The target is a Gfa-like protein from Gammaproteobacteria: MPTTIKGRCLCGSVEFELEDRFENFYFCYCEQCRKVTGSSHASNAITDKHNLTWLKGDDLVVRFDHPEGSFSKVFCSRCGSGLPHESQNGTDLVVPVGSLDSAPSLSPTAQIFSAEKTKWFNEGISAPEYKGFKTIK

The starting binder is a nanobody (VHH) of 117 residues: DVQLVESGGGVVQPGGSLRLSCVASGYTFSEYPMGWYRQAPGKEREKVAHINLAGSTFYADSAKGRFTISRDESKNTVYLQMNSLRPEDTAAYYCRAGGGGYGDDYWGQGTLVTVSS

A model of the two together, with the target as the first chain:
């Protein structure tokens, strides 16, 4: 039986759970994904539309559908954190993996829209790593 | 533009086997995960099998151990091998190319599978 994974928004007002049975896991570099995350990419895992249970705060969940009909975002109205959404075609649940409290068992399966990847992403992954902002002498 | 054409459906007795084929055209085949869905009269379309871009396969509980999805990129074709067929497998079977809200989803017109004595 699949493991249950819990998730939440940053402020904790919205909580949900789902089963760890993802079939796709993408890093998406498209402009829309960069705009909605404020990041180099979105990290989304895909499961079926029925694999979502809201535990708390579903009345605070807001949905945005891009007027051109190809993009959706769901988020907490209090803190703006991305949350799972049903795809516009009604068959899939798209889960921002950063909203999960534990990692899905599925590893990233593809990088999509990679031609739209920013130069600073590649520069960033090559930058020196630090454990925090502490200076090590 | 991707077009999908299913074939291989038919009438078969319980316990029998069928192999469905889905031929893709439009040369974007390798950039989409592929799946098989089915819809019986009066019911919602349900996922039966899925193969992701990494080649991993996933099955509905009703299909596990009996059905096998595979793809042949050289022929732009995805297959569903259906063994140990049961009357409840009777449905129209549809091929899907798509990745969960990213880009367009493409569906075939369907192929009918009837399992009866």
């Amino acid at each position: 039986m699949p493991t249950t994974i819990k998730g939440r928004c940053l402020c904790g007002s919205v909580e949900f759970e789902l089963e760890d049975r993802f079939e796709n896991f993408y890093f998406c570099y498209c402009e829309q994904c960069r705009k909605v995350t404020g990041s180099s990419h979105a990290s989304n895992a895909i499961t079926d539309k029925h694999n979502l249970t809201w535990l708390k705060g579903d009345d605070l969940v807001v949905r945005f559908d891009h007027p051109e009909g190809s993009f959706s975002k769901v988020f907490c109205s209090r803190c703006g954190s991305g949350l799972p959404h049903e795809s516009q075609n009604g068959t899939d649940l798209v889960v921002p993996v950063g909203s999960l409290d534990s990692a899905p068992s599925l590893s990233p399966t593809a990088q999509i829209f990679s031609a739209e990847k920013t130069k600073w992403f590649n520069e960033g992954i090559s930058a020196p790593e630090y454990k925090g902002f502490k200076t090590i002498k | 533009d991707v077009q999908l054409v299913e074939s291989g459906g038919g009438v078969v007795q319980p316990g029998g086997s069928l192999r469905l084929s889905c031929v893709a055209s439009g040369y974007t085949f390798s950039e989409y995960p592929m799946g098989w869905y089915r819809q019986a009269p009066g019911k919602e379309r349900e996922k039966v099998a899925h193969i992701n871009l990494a080649g991993s396969t996933f099955y509905a509980d009703s299909a596990k151990g009996r059905f096998t999805i595979s793809r042949d990129e050289s022929k732009n074709t995805v297959y569903l091998q259906m063994n140990s067929l049961r009357p409840e497998d009777t449905a129209a079977y549809y091929c899907r190319a798509g990745g969960g809200g990213y880009g367009d989803d493409y569906w075939g017109q369907g192929t009918l599978v009837t399992v009866s004595s």

Residues are numbered sequentially along each chain, with no antibody numbering scheme applied. All structures and effects described here come from computational prediction, and none has been confirmed by experiment.

The site on the target spans several strands and their neighboring loops. The strands present the acidic Glu23 and Asp92, the polar Asn24 and Asn44, and a largely hydrophobic set that includes Tyr26, Cys28, Ile46, Ala110 and Ile112. The loops contribute Arg21, Asn89, Thr91, Leu106 and Thr109.

In the starting binder, framework Lys47 forms a salt bridge with target Glu23, while the second complementarity-determining region (CDR2) lies against Glu23, Asn24, Thr109 and Ala110. In CDR3, Arg96 pairs with target Asp92, and Tyr102 rests against target residues including Tyr26, Cys28 and Ile112 while hydrogen bonding to Asn44. Each variant is built on the running best, which at first is this starting design.

## Variant 1: positions 101 and 105

The mutations p.Gly101Ile/p.Asp105Ile place two branched hydrophobic side chains in CDR3. Binder Gly101 only grazes target Ser70, Ser87 and Asp92. Binder Asp105 hydrogen bonds to target Asn89 but sits near the like charge of Asp92.

The predicted effect on affinity is a large decline from the running best. The variant has no reliable binding pose, so its new contacts cannot be read. Any relief of charge repulsion may be outweighed by the lost hydrogen bond or by crowding at position 101. Neither mutation is kept.

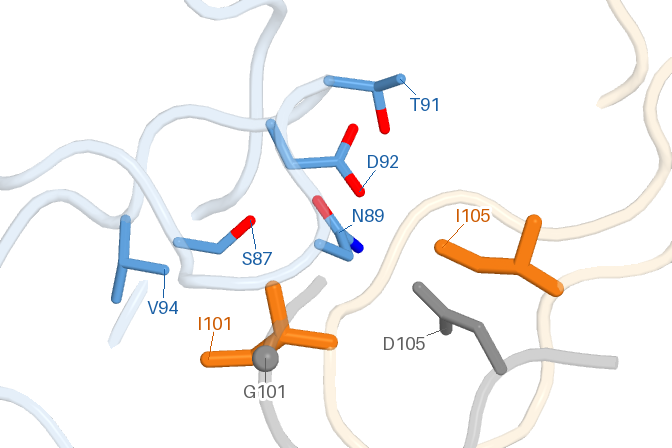
The p.Gly101Ile/p.Asp105Ile mutations, with old side chains in gray, new ones in orange, and target residues including Ser87, Asn89 and Asp92 in blue. Throughout, dashed lines are the polar contacts of just the one model drawn; the discussion ignores those that don't recur across predictions.

## Variant 2: positions 58 and 100

In p.Phe58Trp/p.Gly100Ala, both residues grow. Phe58 in CDR2 rests against target Glu23, and Gly100 in CDR3 lightly brushes target Ile46 and Asp92.

This variant of the binder is predicted to lose affinity and is set aside. It cannot be placed on the target with confidence. The larger ring may fit poorly, or alanine may restrict a backbone that needs glycine's freedom.

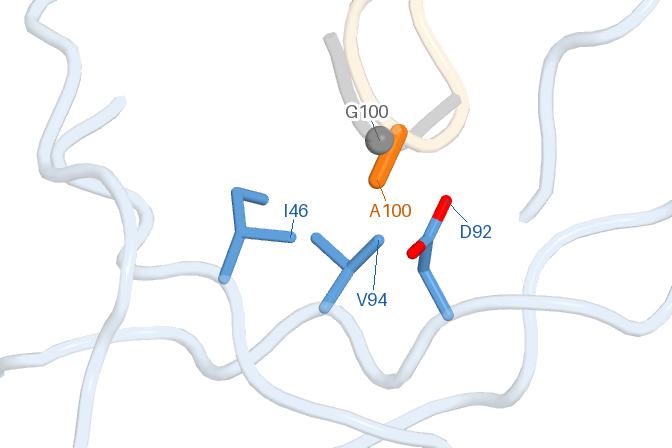
The p.Gly100Ala mutation with target Ile46, Asp92 and Val94.

## Variant 3: positions 101 and 103

The pair p.Gly101Glu/p.Gly103Ala replaces two CDR3 glycines. Gly101 skims target Ser70, Ser87 and Asp92, whereas Gly103 has no consistent contact with the target.

With these mutations in place, the modelled binder appears to fall far short of the running best, which stays unchanged. No dependable pose emerges. Glutamate could be repelled by target Asp92, although the decline with isoleucine also fits a simpler idea: position 101 may have little tolerance for a side chain.

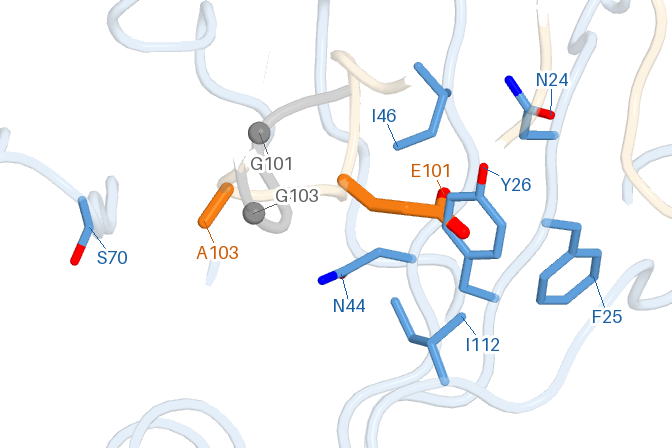
The p.Gly101Glu/p.Gly103Ala variant laid onto the earlier design's pose, with target residues including Tyr26, Asn44, Ile46 and Ser70.

## Variant 4: positions 52 and 58

Both mutations in p.Asn52Gly/p.Phe58Ile fall in CDR2. Asn52 hydrogen bonds to the backbone of target Glu23 and leans on Thr109, while binder Phe58 also touches Glu23.

According to the prediction, the pair probably impairs binding severely, and it is dropped. The binding geometry is uncertain, but glycine lacks asparagine's amide side chain, so loss of the bond to the target backbone is a plausible cause.

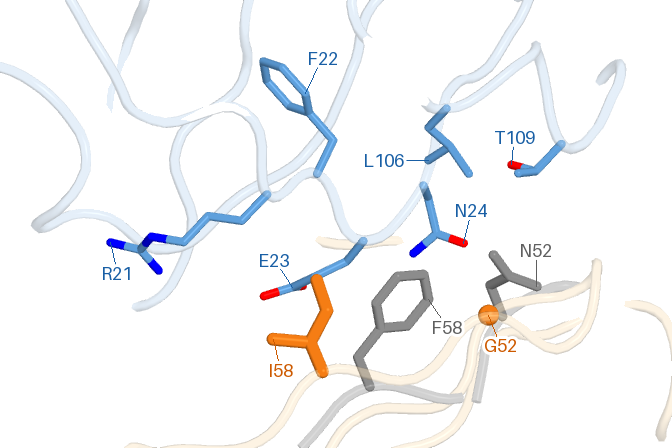
The p.Asn52Gly/p.Phe58Ile mutations with target residues including Arg21, Glu23 and Thr109.

## Variant 5: positions 52 and 99

With p.Asn52Lys/p.Gly99Ala, a long cationic side chain replaces the CDR2 amide that bonds to the target's Glu23 backbone. In CDR3, a methyl group is added to Gly99, which has only glancing contact with target Tyr26 and Ile46.

Computed affinity shows a steep decline from the running best, so neither mutation is carried forward. There is no trustworthy pose to inspect. Lysine might seem suited to a nearby glutamate, but the original bond is to the backbone, and lysine may be too long to reproduce it.

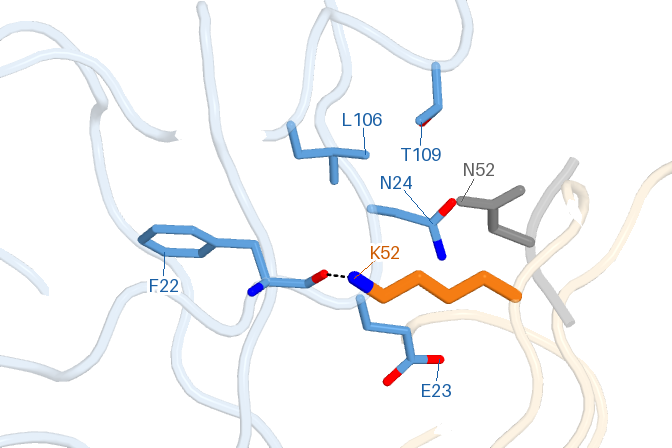
The p.Asn52Lys mutation with target residues including Glu23, Asn24 and Thr109.

## Variant 6: positions 52 and 100

The mutations p.Asn52Ile/p.Gly100Asn remove an amide from CDR2 and add one to CDR3. Binder Asn52 engages target Glu23 and Thr109, and binder Gly100 just reaches target Ile46 and Asp92.

This variant is expected to lose much of its affinity and is discarded. Its position on the target is unresolved. Isoleucine is close to asparagine in size, but its side chain cannot hydrogen bond, and replacing Gly100 may carry a separate cost.

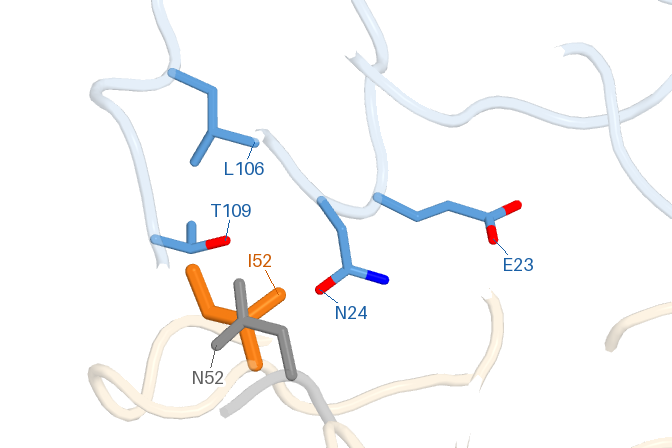
The p.Asn52Ile mutation with target Glu23, Asn24, Leu106 and Thr109.

## Variant 7: positions 52 and 99

In p.Asn52Thr/p.Gly99Asp, a short hydroxyl-bearing residue replaces the binder's link to the backbone of target Glu23. An acid replaces Gly99, at the fringe of target Tyr26 and Ile46.

With this pair in place, the binder appears to underperform the running best in predicted binding, and the starting design remains. No convincing pose is found. Threonine can hydrogen bond but may not reach as asparagine does, and aspartate would be costly to bury against hydrophobic neighbors.

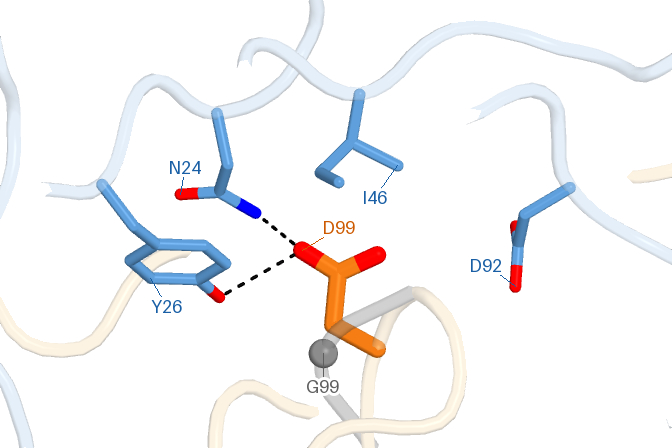
The p.Gly99Asp mutation with target Asn24, Tyr26, Ile46 and Asp92.

## Variant 8: positions 58 and 99

The pair p.Phe58Leu/p.Gly99Trp takes an aromatic side chain out of CDR2 and puts one into CDR3. Binder Phe58 lies against target Glu23, and binder Gly99 scarcely meets target Tyr26 and Ile46.

In the prediction, this pair probably improves binding by a wide margin, and it becomes the running best. Trp99 packs against target Tyr26 and Ile112, and its backbone hydrogen bonds to Tyr26. Leu58 keeps the contact with target Glu23 and adds Arg21. Elsewhere, framework Tyr37 now meets target Thr91, while binder His50 loses its hydrogen bond to target Asn24 and binder Leu53 leaves target Ala110.

A likely explanation is that the broad indole ring covers hydrophobic surface that glycine leaves open. Leu58 may also contribute, and no variant separates the two effects.

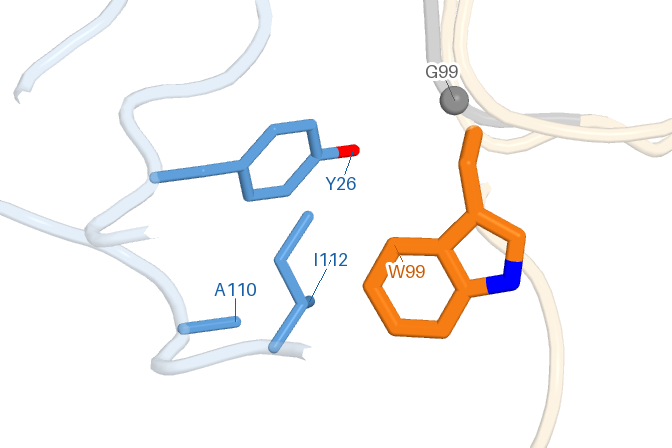
The p.Gly99Trp mutation with target Tyr26, Ala110 and Ile112.

## Variant 9: positions 54 and 56

Built on the design carrying Leu58 and Trp99, p.Ala54Leu/p.Ser56Gln lengthens two CDR2 side chains. Ala54 sits against target Thr109, and Ser56 grazes target Leu106.

Predicted affinity shows an improvement over the running best, and both mutations are carried forward. Leu54 still rests on target Thr109, while Gln56 lightly brushes Leu106 and Thr109. Longer side chains may cover this target loop more fully, but the contacts change too little to explain the gain clearly.

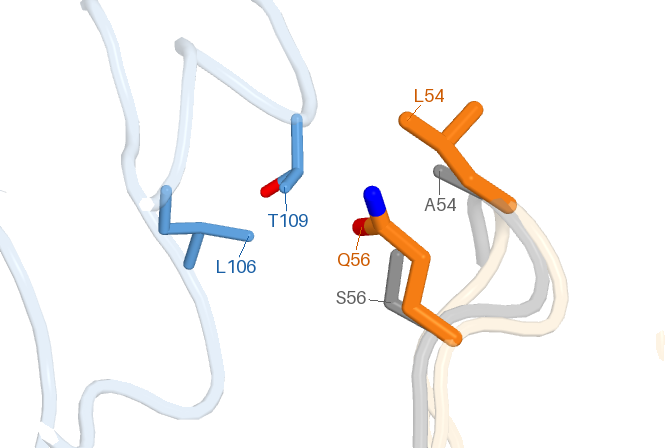
The p.Ala54Leu/p.Ser56Gln mutations with target Leu106 and Thr109.

## Variant 10: positions 100 and 105

The mutations p.Gly100Arg/p.Asp105Asn make CDR3 more positive. Gly100 now skims target Ile46, Asp92 and Val94, and binder Asp105 still bonds to target Asn89 near Asp92.

This variant suffers a large loss of computed affinity and is not kept. Yet Arg100 forms salt bridges with target Glu23 and Asp92 and packs against Ile46. Binder His50 and Arg96 also regain hydrogen bonds to target Asn24 and Thr91, respectively. On the other side, Asn105 only grazes target Asn89, binder Tyr37 leaves Thr91, and binder Lys47 approaches the like charge of target Arg21.

These contacts do not readily explain so large a decline. Stripping water from arginine or losing glycine's flexibility may cost more than the salt bridges return.

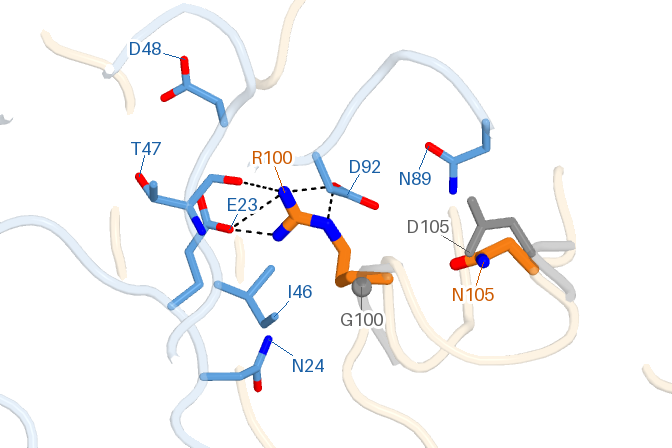
The p.Gly100Arg/p.Asp105Asn mutations with target residues including Glu23, Ile46, Asn89 and Asp92.

## Variant 11: positions 33 and 100

In p.Pro33Leu/p.Gly100Pro, CDR1 gives up a proline and CDR3 receives one. Pro33 rests on target Asn24, while Gly100 lies at the edge of target Ile46, Asp92 and Val94.

With both in place, the modelled binder appears to bind far more weakly than the running best, which is retained. Leu33 contacts target Tyr26 instead of Asn24. The Pro100 backbone gains a hydrogen bond to Tyr26, while binder Trp99 loses its own. This exchange suggests that proline reshapes CDR3, although the CDR1 mutation may share responsibility.

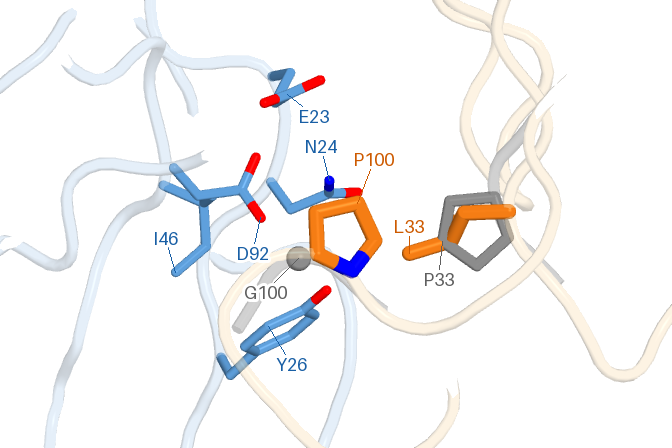
The p.Pro33Leu/p.Gly100Pro mutations with target residues including Asn24, Tyr26 and Ile46.

## Variant 12: positions 33 and 96

The pair p.Pro33Trp/p.Arg96Pro alters the CDR1 contact with target Asn24 and the base of CDR3. There, Arg96 lies along target Thr91 and forms a salt bridge with Asp92.

As modelled, these mutations probably impair binding greatly, and both are dropped. No pose is reliable. Proline cannot supply the salt bridge and may distort the backbone leading into CDR3, while tryptophan may be too bulky at position 33.

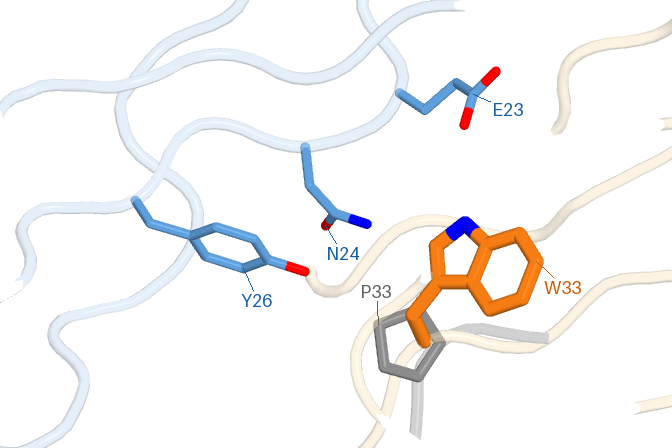
The p.Pro33Trp mutation with target Glu23, Asn24 and Tyr26.

## Variant 13: positions 52 and 96

With p.Asn52Gln/p.Arg96Ser, the CDR2 amide that bonds to the target's Glu23 backbone moves outward by one carbon. Serine replaces the CDR3 arginine that engages target Thr91 and Asp92.

Expected affinity falls sharply from that of the running best, and the variant is set aside. Its placement is again uncertain. Removing the charged partner of target Asp92 could account for the decline, so glutamine's own effect remains unknown.

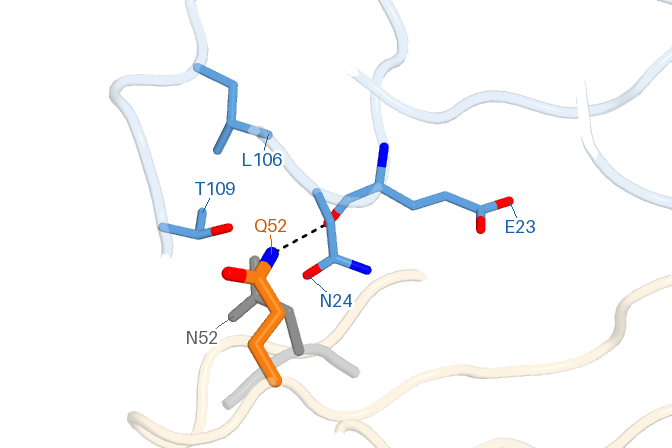
The p.Asn52Gln mutation with target Glu23, Asn24, Leu106 and Thr109.

## Variant 14: positions 50 and 54

The mutations p.His50Asn/p.Leu54Ser shrink two CDR2 residues. His50 lies against target Glu23, and Leu54 against target Thr109.

This variant is predicted to lose a great deal of affinity and is discarded. Asn50 still touches target Glu23, but Ser54 makes no lasting contact. The loss of nonpolar packing against Thr109 is a plausible cause, and asparagine may also be an imperfect substitute for the histidine ring.

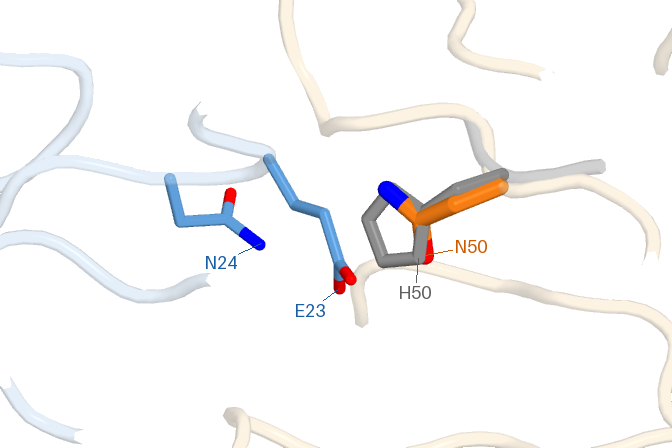
The p.His50Asn mutation with target Glu23 and Asn24.

## Variant 15: positions 52 and 54

In CDR2, p.Asn52Gly/p.Leu54Phe removes the side chain bonded to the target's Glu23 backbone and puts an aromatic ring where leucine meets target Thr109.

With this pair in place, the binder appears to trail the running best by a wide margin in computed binding, so neither mutation is kept. Gly52 has no stable contact, and Phe54 only grazes Thr109. Binder His50 takes over the bond to the Glu23 backbone. In CDR3, Trp99 shifts its backbone hydrogen bond from target Tyr26 to Asn24 and gains contact with Ala110, while binder Tyr102 loses its packing against target Tyr26 and Cys28. These changes suggest that CDR2 helps position the whole interface.

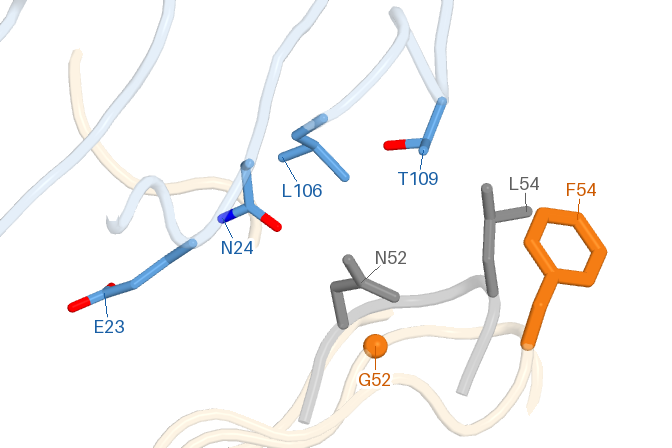
The p.Asn52Gly/p.Leu54Phe mutations with target Glu23, Asn24, Leu106 and Thr109.

## The resulting design

The best design overall is variant 9, which carries p.Ala54Leu/p.Ser56Gln/p.Phe58Leu/p.Gly99Trp and is predicted to bind far better than the starting nanobody.

Its sequence is: DVQLVESGGGVVQPGGSLRLSCVASGYTFSEYPMGWYRQAPGKEREKVAHINLLGQTLYADSAKGRFTISRDESKNTVYLQMNSLRPEDTAAYYCRAGWGGYGDDYWGQGTLVTVSS

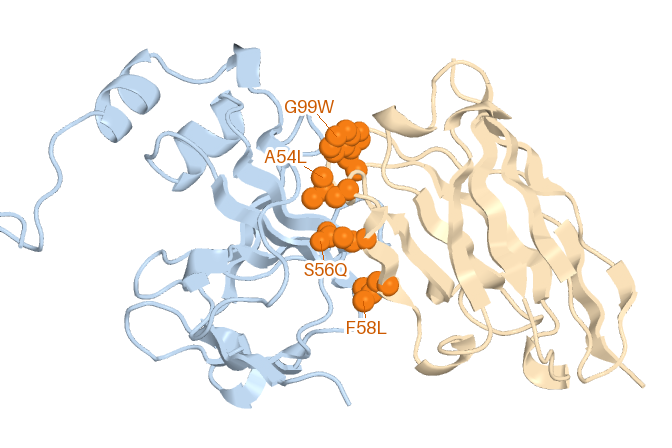
The final complex, with the target in pale blue, the binder in pale orange, and the side chains that differ from the start as orange spheres.

## What the target asks of a binder

The predictions favor hydrophobic coverage added around preserved polar contacts. In CDR3, aromatic Trp99 and Tyr102 cover the target surface around Tyr26 and Ile112. In CDR2, the favored design has medium-sized aliphatic side chains, with Leu54 against target Thr109 and Leu58 against target Arg21 and Glu23, alongside a lightly engaged Gln56. Binder Lys47 and Arg96 supply positive charges for target Glu23 and Asp92, while binder His50 packs against Glu23 and the short amide of Asn52 bonds to its backbone.

The predictions disfavor every variant that replaces binder Asn52, Arg96, Gly100 or Gly101, even when new salt bridges appear. The same holds for variants that replace Pro33, His50 or Asp105, despite the like charge near Asp105, and for those that put serine or phenylalanine at position 54. Because the mutations come in pairs, each single-position preference is an inference. Taken together, they favor keeping the polar anchors and the glycines at 100 and 101, with a large aromatic side chain at 99 and leucine-sized packing at 54 and 58.